Study Notes on a Nanobody Interface with Diaminopimelate Epimerase

The target is diaminopimelate epimerase from the Terrabacteria group, an enzyme of bacterial lysine and cell-wall precursor synthesis; the chain shown may be one domain of it. The site discussed here combines a loop ending in Pro7, Ser8, Pro9 and Phe10 with neighbouring strands that carry Tyr11, Val138, Met147 and Ala157. Aromatic and greasy surface dominates, with acidic Asp135, Asp145 and Glu151 near its edges.

Target sequence: KITVLDPSPFYCSVDMGVPDDSPEKIKAAQSYPIKNQEIEINGEKVTITSLFLGTIHTVVFVENAREEVWKKRGELICHHPLFKEKTNVNFVEVVNEQELTVRTYERGVGWTLACGTGCCASYAVAKETGKISADQVVVHLEQGDLMISGEDTIQMAGPA

The binder is a nanobody, numbered sequentially along the chain shown rather than by an antibody scheme. All structures and binding outcomes here are computed estimates of interface quality, and no experiment stands behind them.

Starting binder sequence: EVQLVESGGGLVQAGGSLRLSCAASGFTIRGSYIYWYRQAPGKEREWVAAISFSGTTKYADSVKGRFTISRDNSKNTVYLQMNSLKPEDTAVYYCNVVNFGKSGEEEHYWGQGTQVTVSS

Predicted complex (target, then binder):
Amino acid sequence: KITVLDPSPFYCSVDMGVPDDSPEKIKAAQSYPIKNQEIEINGEKVTITSLFLGTIHTVVFVENAREEVWKKRGELICHHPLFKEKTNVNFVEVVNEQELTVRTYERGVGWTLACGTGCCASYAVAKETGKISADQVVVHLEQGDLMISGEDTIQMAGPA
Amino acid sequence: EVQLVESGGGLVQAGGSLRLSCAASGFTIRGSYIYWYRQAPGKEREWVAAISFSGTTKYADSVKGRFTISRDNSKNTVYLQMNSLKPEDTAVYYCNVVNFGKSGEEEHYWGQGTQVTVSS
Repeated sequence: KITVLDPSPFYCSVDMGVPDDSPEKIKAAQSYPIKNQEIEINGEKVTITSLFLGTIHTVVFVENAREEVWKKRGELICHHPLFKEKTNVNFVEVVNEQELTVRTYERGVGWTLACGTGCCASYAVAKETGKISADQVVVHLEQGDLMISGEDTIQMAGPA
Repeated sequence: EVQLVESGGGLVQAGGSLRLSCAASGFTIRGSYIYWYRQAPGKEREWVAAISFSGTTKYADSVKGRFTISRDNSKNTVYLQMNSLKPEDTAVYYCNVVNFGKSGEEEHYWGQGTQVTVSS
């Protein structure tokens, strides 16, 4: 409240927008949303949920997001025929009601250290599918942590 | 209902130590960014230290190496350990908690401050 000496925030807070699960927006090869849907990659079934938030994101809930196997599986899901324009793939571990761990394979880029829109998409999907009920969560990335919140519009706060 | 209460200030000789506490009630500090500021008579309030929701810390150059900020989310409390105190550290010390509401709005909470006086 005392604004004369207000230091630069130790953080940056950004409005990341509203998630959209329409098949047209995510360029899905089906006429209905991808929600808790099984697909097959290399003989293994994986359950995915997809939405648009800045770009196309797909979320996969896993027991341990830090496993190396996700690098290859992310590539396979990204190129799955269900996605006409490919997708970013977020592997999400629900640590507890207020914490997620996320690791992302980005289309066109590959495995990355941080993906802000991917963390926001992961939060949105976790809430929609009942994995969490909290109104804000800490998301652990390899590069560092973000605070994600919001009901309709998704807000992201992290180190400045 | 919502309160931040600083404590632990007092009179101390130069070279001494004090530990300040900032206890929150009516809201949780989990997920918050927390700052300590200080204001000496006739001077503008200046930033001293910060700690993020994940425990990352930053310090003003004037206190680096002497002051340590820490948080205990289970006690809903933030601390400022002040060592090797100097007369120029004399000030009222304030804690500031920045939380984020349901819509992602910044919510700022300030305590009323605690006096620290360092005599030579």

In the starting model, binder Tyr33 and Tyr35 (CDR1) and Ala50, Ser52, Thr56 and Lys58 (CDR2) gather around target Phe10. Phe53 lies against Val138, Asp145, Leu146 and Met147. In CDR3, Phe100 covers Tyr11 and Ala157, Lys102 forms salt bridges with Asp135 and Glu151, and Glu106 hydrogen-bonds to Tyr11. This design is the first reference; a candidate replaces it only if it is predicted to be better.

Problem: The first candidate carries S52A/K58F. In the reference, binder Ser52 and Lys58 both pack against target Phe10. What happens when one loses its hydroxyl and the other becomes aromatic?

Solution: The swaps are predicted to be strongly deleterious, so the reference stays. The model finds no reliable placement for this candidate, leaving no new contacts to read. The pair cannot be separated, and the lost pose does not say which swap matters.

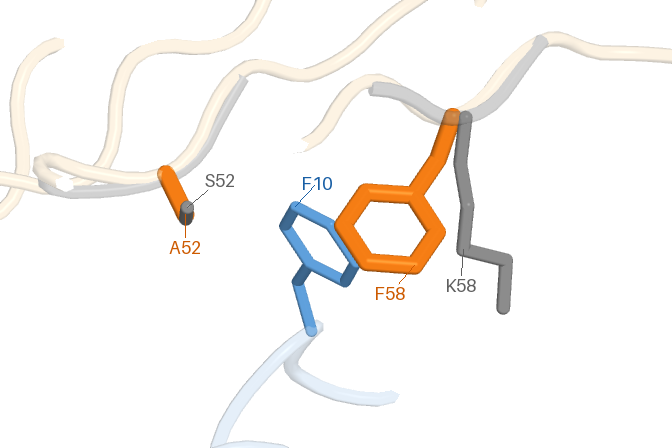
S52A and K58F, new side chains in orange and old ones in gray, laid onto the earlier design's pose beside target Phe10 in blue. Each close-up shows one of several predicted models, with close polar atoms joined by dashes; the description keeps to bonds found in a majority of the models.

Problem: The next candidate is S52K/K102Y. Ser52 touches target Phe10, while Lys102 packs on Asp135 and bridges to both Asp135 and Glu151. How does moving the positive charge from 102 to 52 score?

Solution: It is predicted to diminish binding by a large margin, and the reference is kept. Again no dependable pose emerges. A likely factor is that Tyr102 lacks the positive charge that faced two acidic residues, though Lys52 may share the blame.

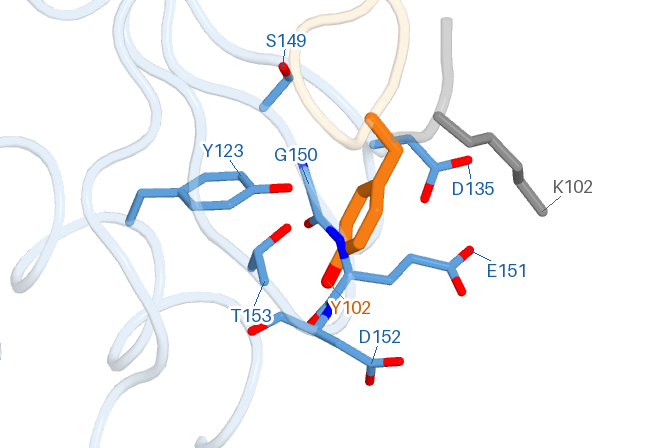
K102Y laid onto the earlier design's pose, with target Asp135, Gly150 and Glu151 among the residues drawn.

Problem: Now consider K102N/G104L. Lys102 holds the same salt bridges, and Gly104 sits only loosely near target Ser13, Ser149 and Gln155. What do a neutral side chain at 102 and a bulkier one at 104 do?

Solution: The modelled interaction gets much weaker, and the reference is unchanged. The binder has no trustworthy position in the prediction. Asn102 is polar but uncharged, so lost charge pairing is one plausible cause; the added bulk of Leu104 is another.

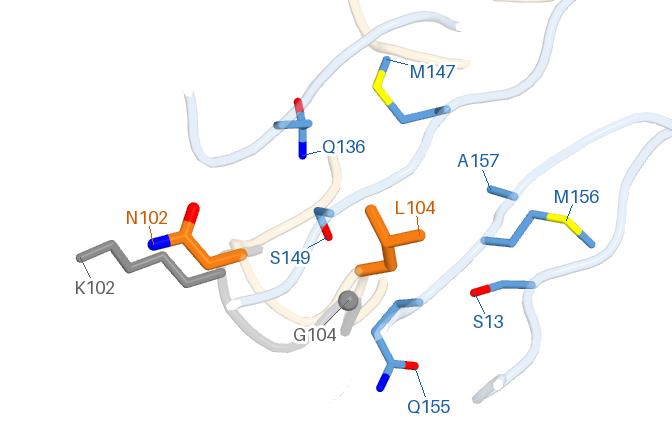
K102N and G104L near target Ser13, Gln136, Ser149 and Gln155.

Problem: A further candidate combines K58D/G104S. Lys58 rests on target Phe10, and Gly104 is at the loose edge near Ser13, Ser149 and Gln155. Does reversing the charge at 58 while adding a small hydroxyl at 104 change the prediction?

Solution: The pair is predicted to be neutral, and the reference remains in place. Asp58 still packs on Phe10, and Ser104 makes only slight contact with Gln155. Elsewhere, the backbones of Phe100 and Gly101 gain hydrogen bonds to Gln136 and Gly150, while Val98 leaves Tyr11 and Lys102 loses its bridge to Asp135. These gains and losses may offset each other.

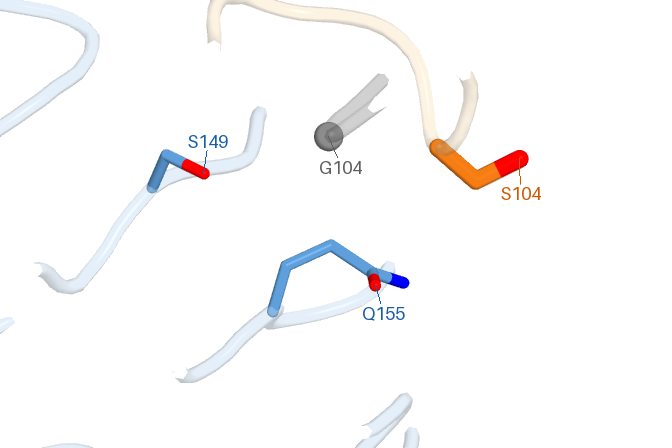
G104S beside target Ser149 and Gln155.

Problem: The candidate Y33F/E107Y removes a hydroxyl in CDR1 and replaces an acid in CDR3. Tyr33 packs on target Phe10 and Tyr11; Glu107 has no lasting contact with the target. What is the predicted effect?

Solution: Binding is predicted to fall sharply, so nothing is carried forward. No credible pose remains for comparison. Phe33 keeps the aromatic ring, but this result alone cannot tell whether it or Tyr107 is responsible.

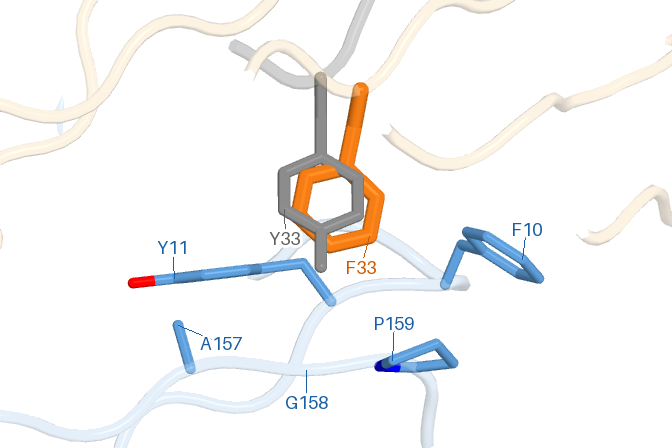
Y33F near target Phe10, Tyr11, Ala157, Gly158 and Pro159.

Problem: Y33F appears again, now in G31F/Y33F. Gly31 only grazes target Gln136 and Met147, and Tyr33 packs on Phe10 and Tyr11. What does a second new aromatic residue in CDR1 do?

Solution: This candidate is predicted to boost binding greatly and becomes the new reference. Phe31 now covers Gln98, Gln136, Val137, Val138 and Met147, while Phe33 adds Gly158 and Pro159 to its earlier partners. Lys102 loses its bridge to Asp135. The large hydrophobic surface gained at 31 probably helps, although the two swaps are not tested apart.

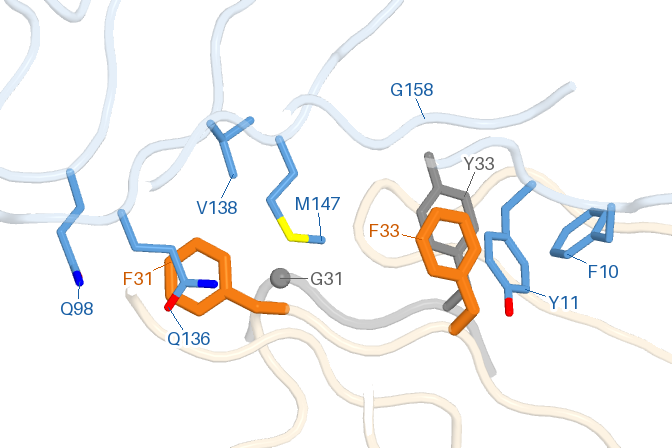
G31F and Y33F with target Phe10, Tyr11, Gln98, Gln136, Val138, Met147 and Gly158.

Problem: Next comes F33L/I51S. Phe33 packs on target Phe10, Tyr11, Gly158 and Pro159, whereas Ile51 lightly meets Phe10. Can an aliphatic residue at 33 and a polar one at 51 serve as well?

Solution: The prediction is far worse, and the reference holds. Leu33 keeps only Tyr11, and Phe31 loses Gln136 and Val137. Lys102 regains its bridge to Asp135, but that does not rescue the score. Leucine's smaller, non-aromatic side chain may fill the site less well, with an uncertain contribution from Ser51.

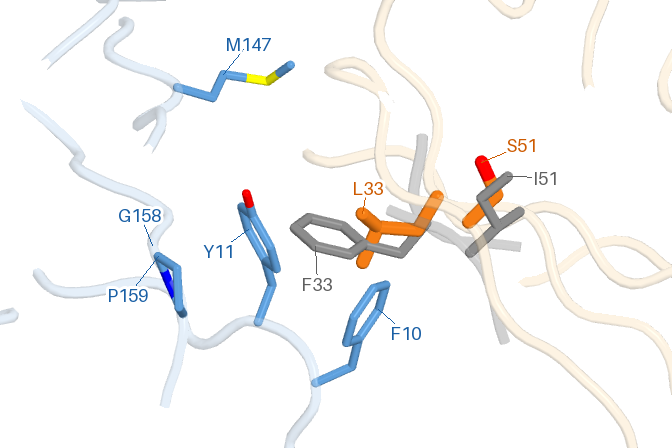
F33L and I51S around target Phe10, Tyr11, Met147, Gly158 and Pro159.

Problem: Y35N/E106G changes two loops at once. Tyr35 packs on target Phe10; Glu106 packs on Tyr11 and hydrogen-bonds to it. How much of this interface persists?

Solution: The swaps are predicted to be severely deleterious, and the reference is retained. The whole pose shifts. Asn35 hardly meets Phe10, and Gly106 has no stable partner, although binder His108 gains a hydrogen bond to Tyr11. Loss of aromatic surface at 35 and of a polar side chain at 106 could both contribute.

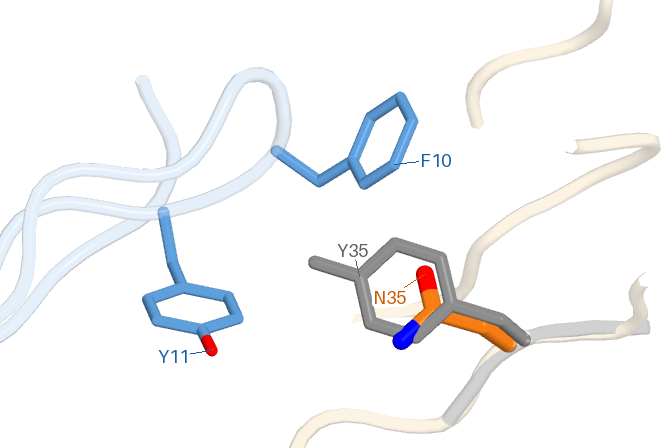
Y35N beside target Phe10 and Tyr11.

Problem: The candidate F31H/F33Y keeps rings at both CDR1 positions but makes them more polar. Phe31 covers target Gln98, Gln136, Val137, Val138 and Met147; Phe33 covers Phe10, Tyr11, Gly158 and Pro159. What follows?

Solution: A much weaker interaction is predicted, leaving the reference as it was. No firm pose is recovered. Histidine is smaller and more polar than phenylalanine, which may suit the greasy patch under 31 poorly; the accompanying Tyr33 prevents a clean assignment.

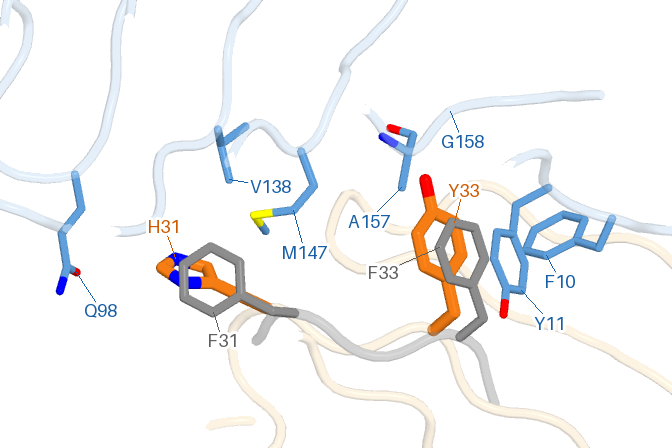
F31H and F33Y near target Phe10, Tyr11, Gln98, Val138 and Met147.

Problem: In I51G/K58H, Ile51 has a slight contact with target Phe10, and Lys58 packs on that same residue. What happens when both CDR2 side chains change?

Solution: Binding is predicted to drop heavily, and the candidate is set aside. His58 still packs on Phe10 and binder Trp47 joins it, but Gly51 contributes nothing there. Phe33 and Ser52 both let go of Phe10. Removing the bulk of Ile51 may disturb the packing nearby, though His58 is not excluded as a cause.

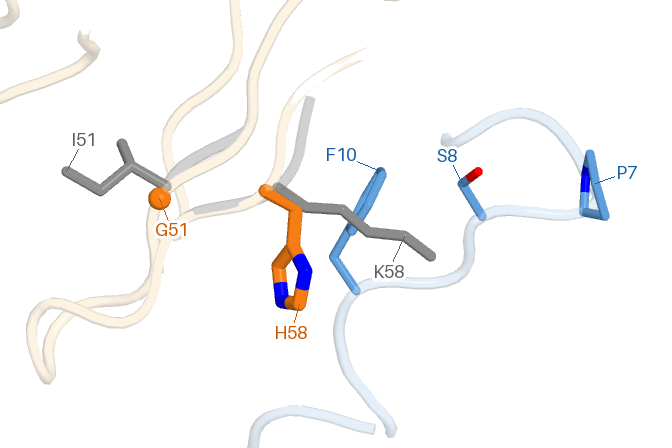
I51G and K58H around target Pro7, Ser8 and Phe10.

Problem: Y35F/G101S pairs the loss of a hydroxyl with the gain of one. Tyr35 packs on target Phe10, and the backbone of Gly101 hydrogen-bonds to Gln136. Does this exchange matter?

Solution: It is predicted to be beneficial, and this candidate takes over as the reference. Phe35 packs on Tyr11 as well as Phe10, while Ser101 keeps the backbone hydrogen bond to Gln136. A less polar ring at 35 plausibly suits this aromatic surface, but Ser101 may also contribute.

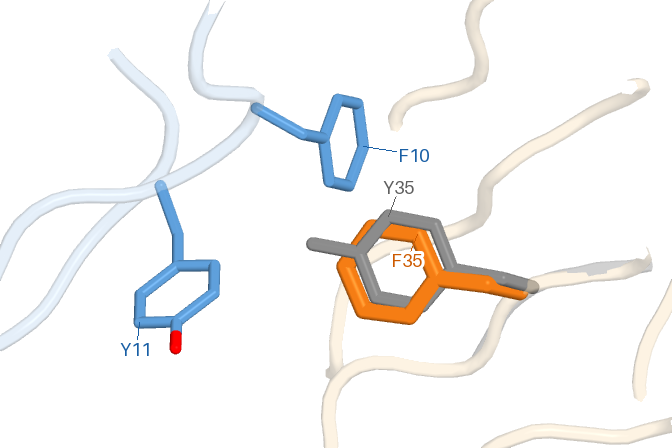
Y35F with target Phe10 and Tyr11.

Problem: F35Y/S103A restores tyrosine at 35 and removes a hydroxyl at 103. Phe35 packs on target Phe10 and Tyr11; Ser103 has only a light touch on Gly150. Where does the prediction move?

Solution: The modelled interaction gets weaker, so the reference keeps its place. Tyr35 retains Phe10 but not Tyr11, and Ala103 lies lightly against Gln155. Phe53 gains Gly158 without an overall benefit. The extra polarity at 35 is a plausible cost, with Ala103 as a second variable.

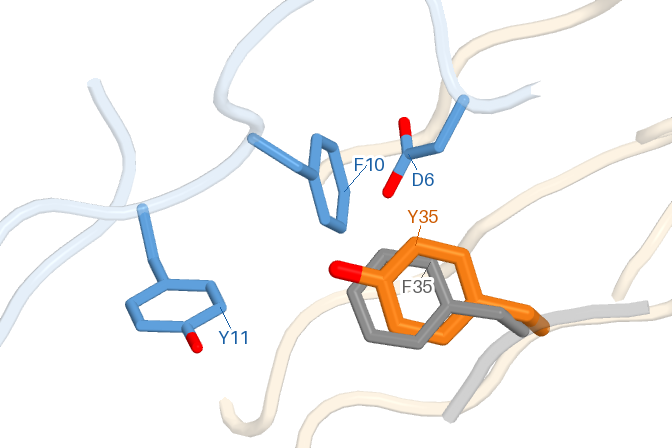
F35Y with target Asp6, Phe10 and Tyr11.

Problem: K102A/G104R moves a positive charge two positions along CDR3. Lys102 packs on target Asp135 and shares a backbone hydrogen bond with Gly150; Gly104 barely reaches Ser149 and Gln155. Is the new location equivalent?

Solution: The swaps are predicted to be deleterious, and the reference does not change. Arg104 forms a salt bridge with Asp15 and packs on Gln155, yet the backbone bonds from 102 to Gly150 and from Ser101 to Gln136 disappear. The new charge pair apparently does not repay what is lost.

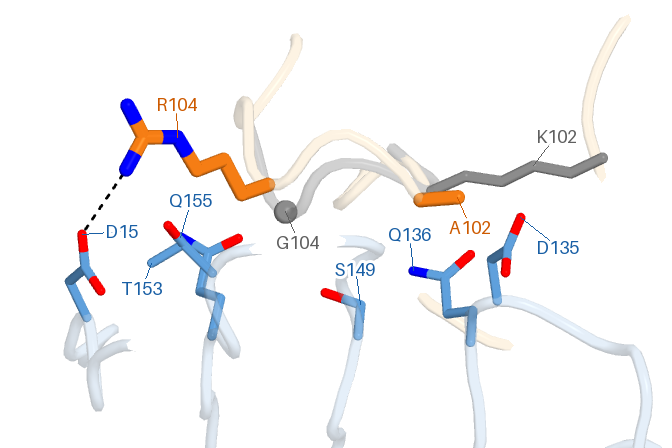
K102A and G104R near target Asp15, Asp135, Gln136, Ser149 and Gln155.

Problem: F35V/G104Y shrinks one side chain and enlarges another. Phe35 packs on target Phe10 and Tyr11, and Gly104 is loosely placed by Ser149 and Gln155. What is the combined effect?

Solution: Binding is predicted to be far weaker; the reference survives. Val35 keeps Phe10 alone, Tyr104 packs on Gln155, and the pose shifts. Phe33 and Ser52 lose Phe10. Valine offers less surface than an aromatic ring, a likely handicap, while the bulk of Tyr104 may add to the disruption.

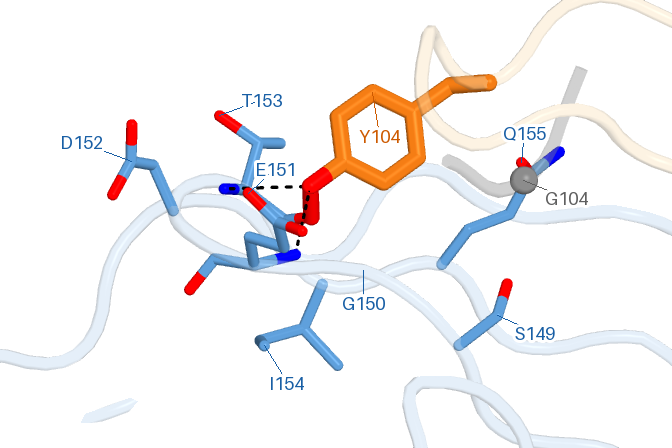
G104Y near target Ser149, Gly150, Glu151, Asp152 and Gln155.

Problem: F33Y/S101N returns tyrosine to 33 and enlarges the polar residue at 101. Phe33 packs on target Phe10, Tyr11 and Gly158; the backbone of Ser101 hydrogen-bonds to Gln136. How does the candidate compare?

Solution: It is predicted to be better and becomes the reference. Tyr33 keeps Phe10 and Tyr11 but gives up Gly158, Asn101 preserves the backbone bond, and Val98 loses Tyr11. The listed contacts do not explain the gain, nor do they show which swap supplies it.

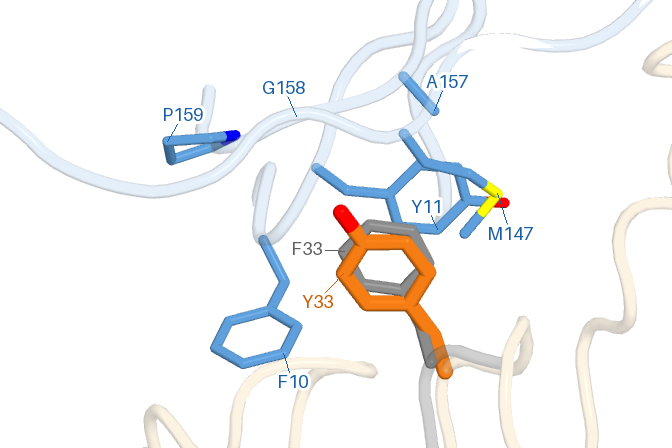
F33Y with target Phe10, Tyr11, Met147, Ala157, Gly158 and Pro159.

Problem: F31R/Y33E puts charges at two CDR1 positions. Phe31 covers target Gln98, Gln136, Val137, Val138 and Met147, and Tyr33 packs on Phe10 and Tyr11. What does the model predict?

Solution: The effect is strongly deleterious, and the reference stands. No convincing pose is found. Placing charged side chains against largely hydrophobic and aromatic surface is a likely penalty, though the two swaps cannot be ranked.

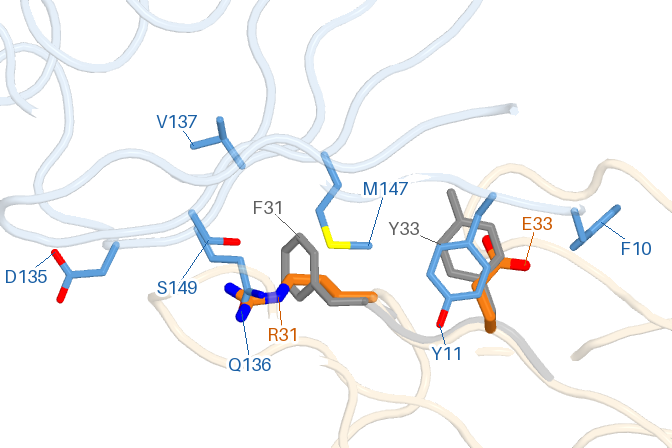
F31R and Y33E laid onto the earlier design's pose, with target Phe10, Tyr11, Gln136, Val137 and Met147 among the residues drawn.

The overall best is therefore the F33Y/S101N candidate. It differs from the start by G31F, Y35F and G101N, with Tyr33 restored, and its interaction is predicted to be far stronger than the starting design's.

Final binder sequence: EVQLVESGGGLVQAGGSLRLSCAASGFTIRFSYIFWYRQAPGKEREWVAAISFSGTTKYADSVKGRFTISRDNSKNTVYLQMNSLKPEDTAVYYCNVVNFNKSGEEEHYWGQGTQVTVSS

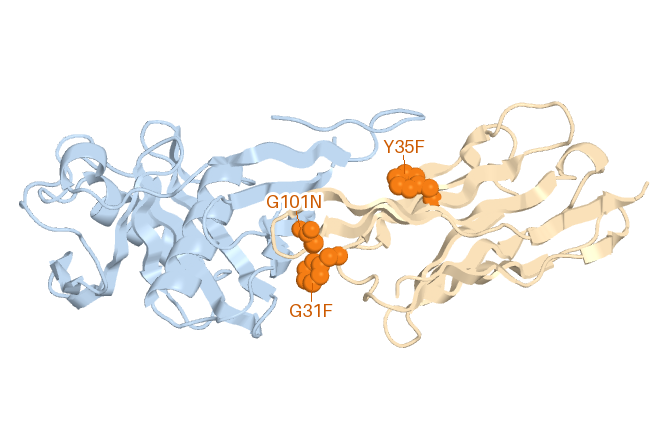
The whole final complex, with the target in pale blue, the binder in pale orange and the side chains that differ from the start as orange spheres.

What does this target want from a binder? The predictions favor a broad aromatic CDR1 surface. At 31, phenylalanine spans Gln98, Gln136, Val137, Val138 and Met147; histidine and arginine fare far worse, each alongside a change at 33. At 33, an aromatic ring over Phe10 and Tyr11 is favored. Both phenylalanine and tyrosine appear in improved designs, while leucine and glutamate appear only in much weaker pairs. At 35, phenylalanine looks preferable to tyrosine, and asparagine and valine are poor choices in the combinations tried.

In CDR2, keeping Ser52 and Ile51 is the cautious choice, since every pair that changes either one scores far worse. Position 58 is less clear: aspartate is tolerated in one neutral pair, but phenylalanine and histidine occur in poor ones. Phe53, unchanged throughout, covers Val138, Asp145, Leu146 and Met147 in the final model.

In CDR3, Lys102 suits the acidic neighbourhood of Asp135, and every pair replacing it is predicted to be worse. Position 104 favors a small residue: glycine is retained, serine is neutral in its pair, and leucine, arginine and tyrosine all accompany losses. Position 101 accepts serine or asparagine while its backbone holds Gln136. Glu106 is worth keeping for its contact with Tyr11, although its only replacement was tested together with Y35N. Above all, avoid putting charge or lost bulk where CDR1 meets the greasy surface, and treat lessons from paired swaps as provisional.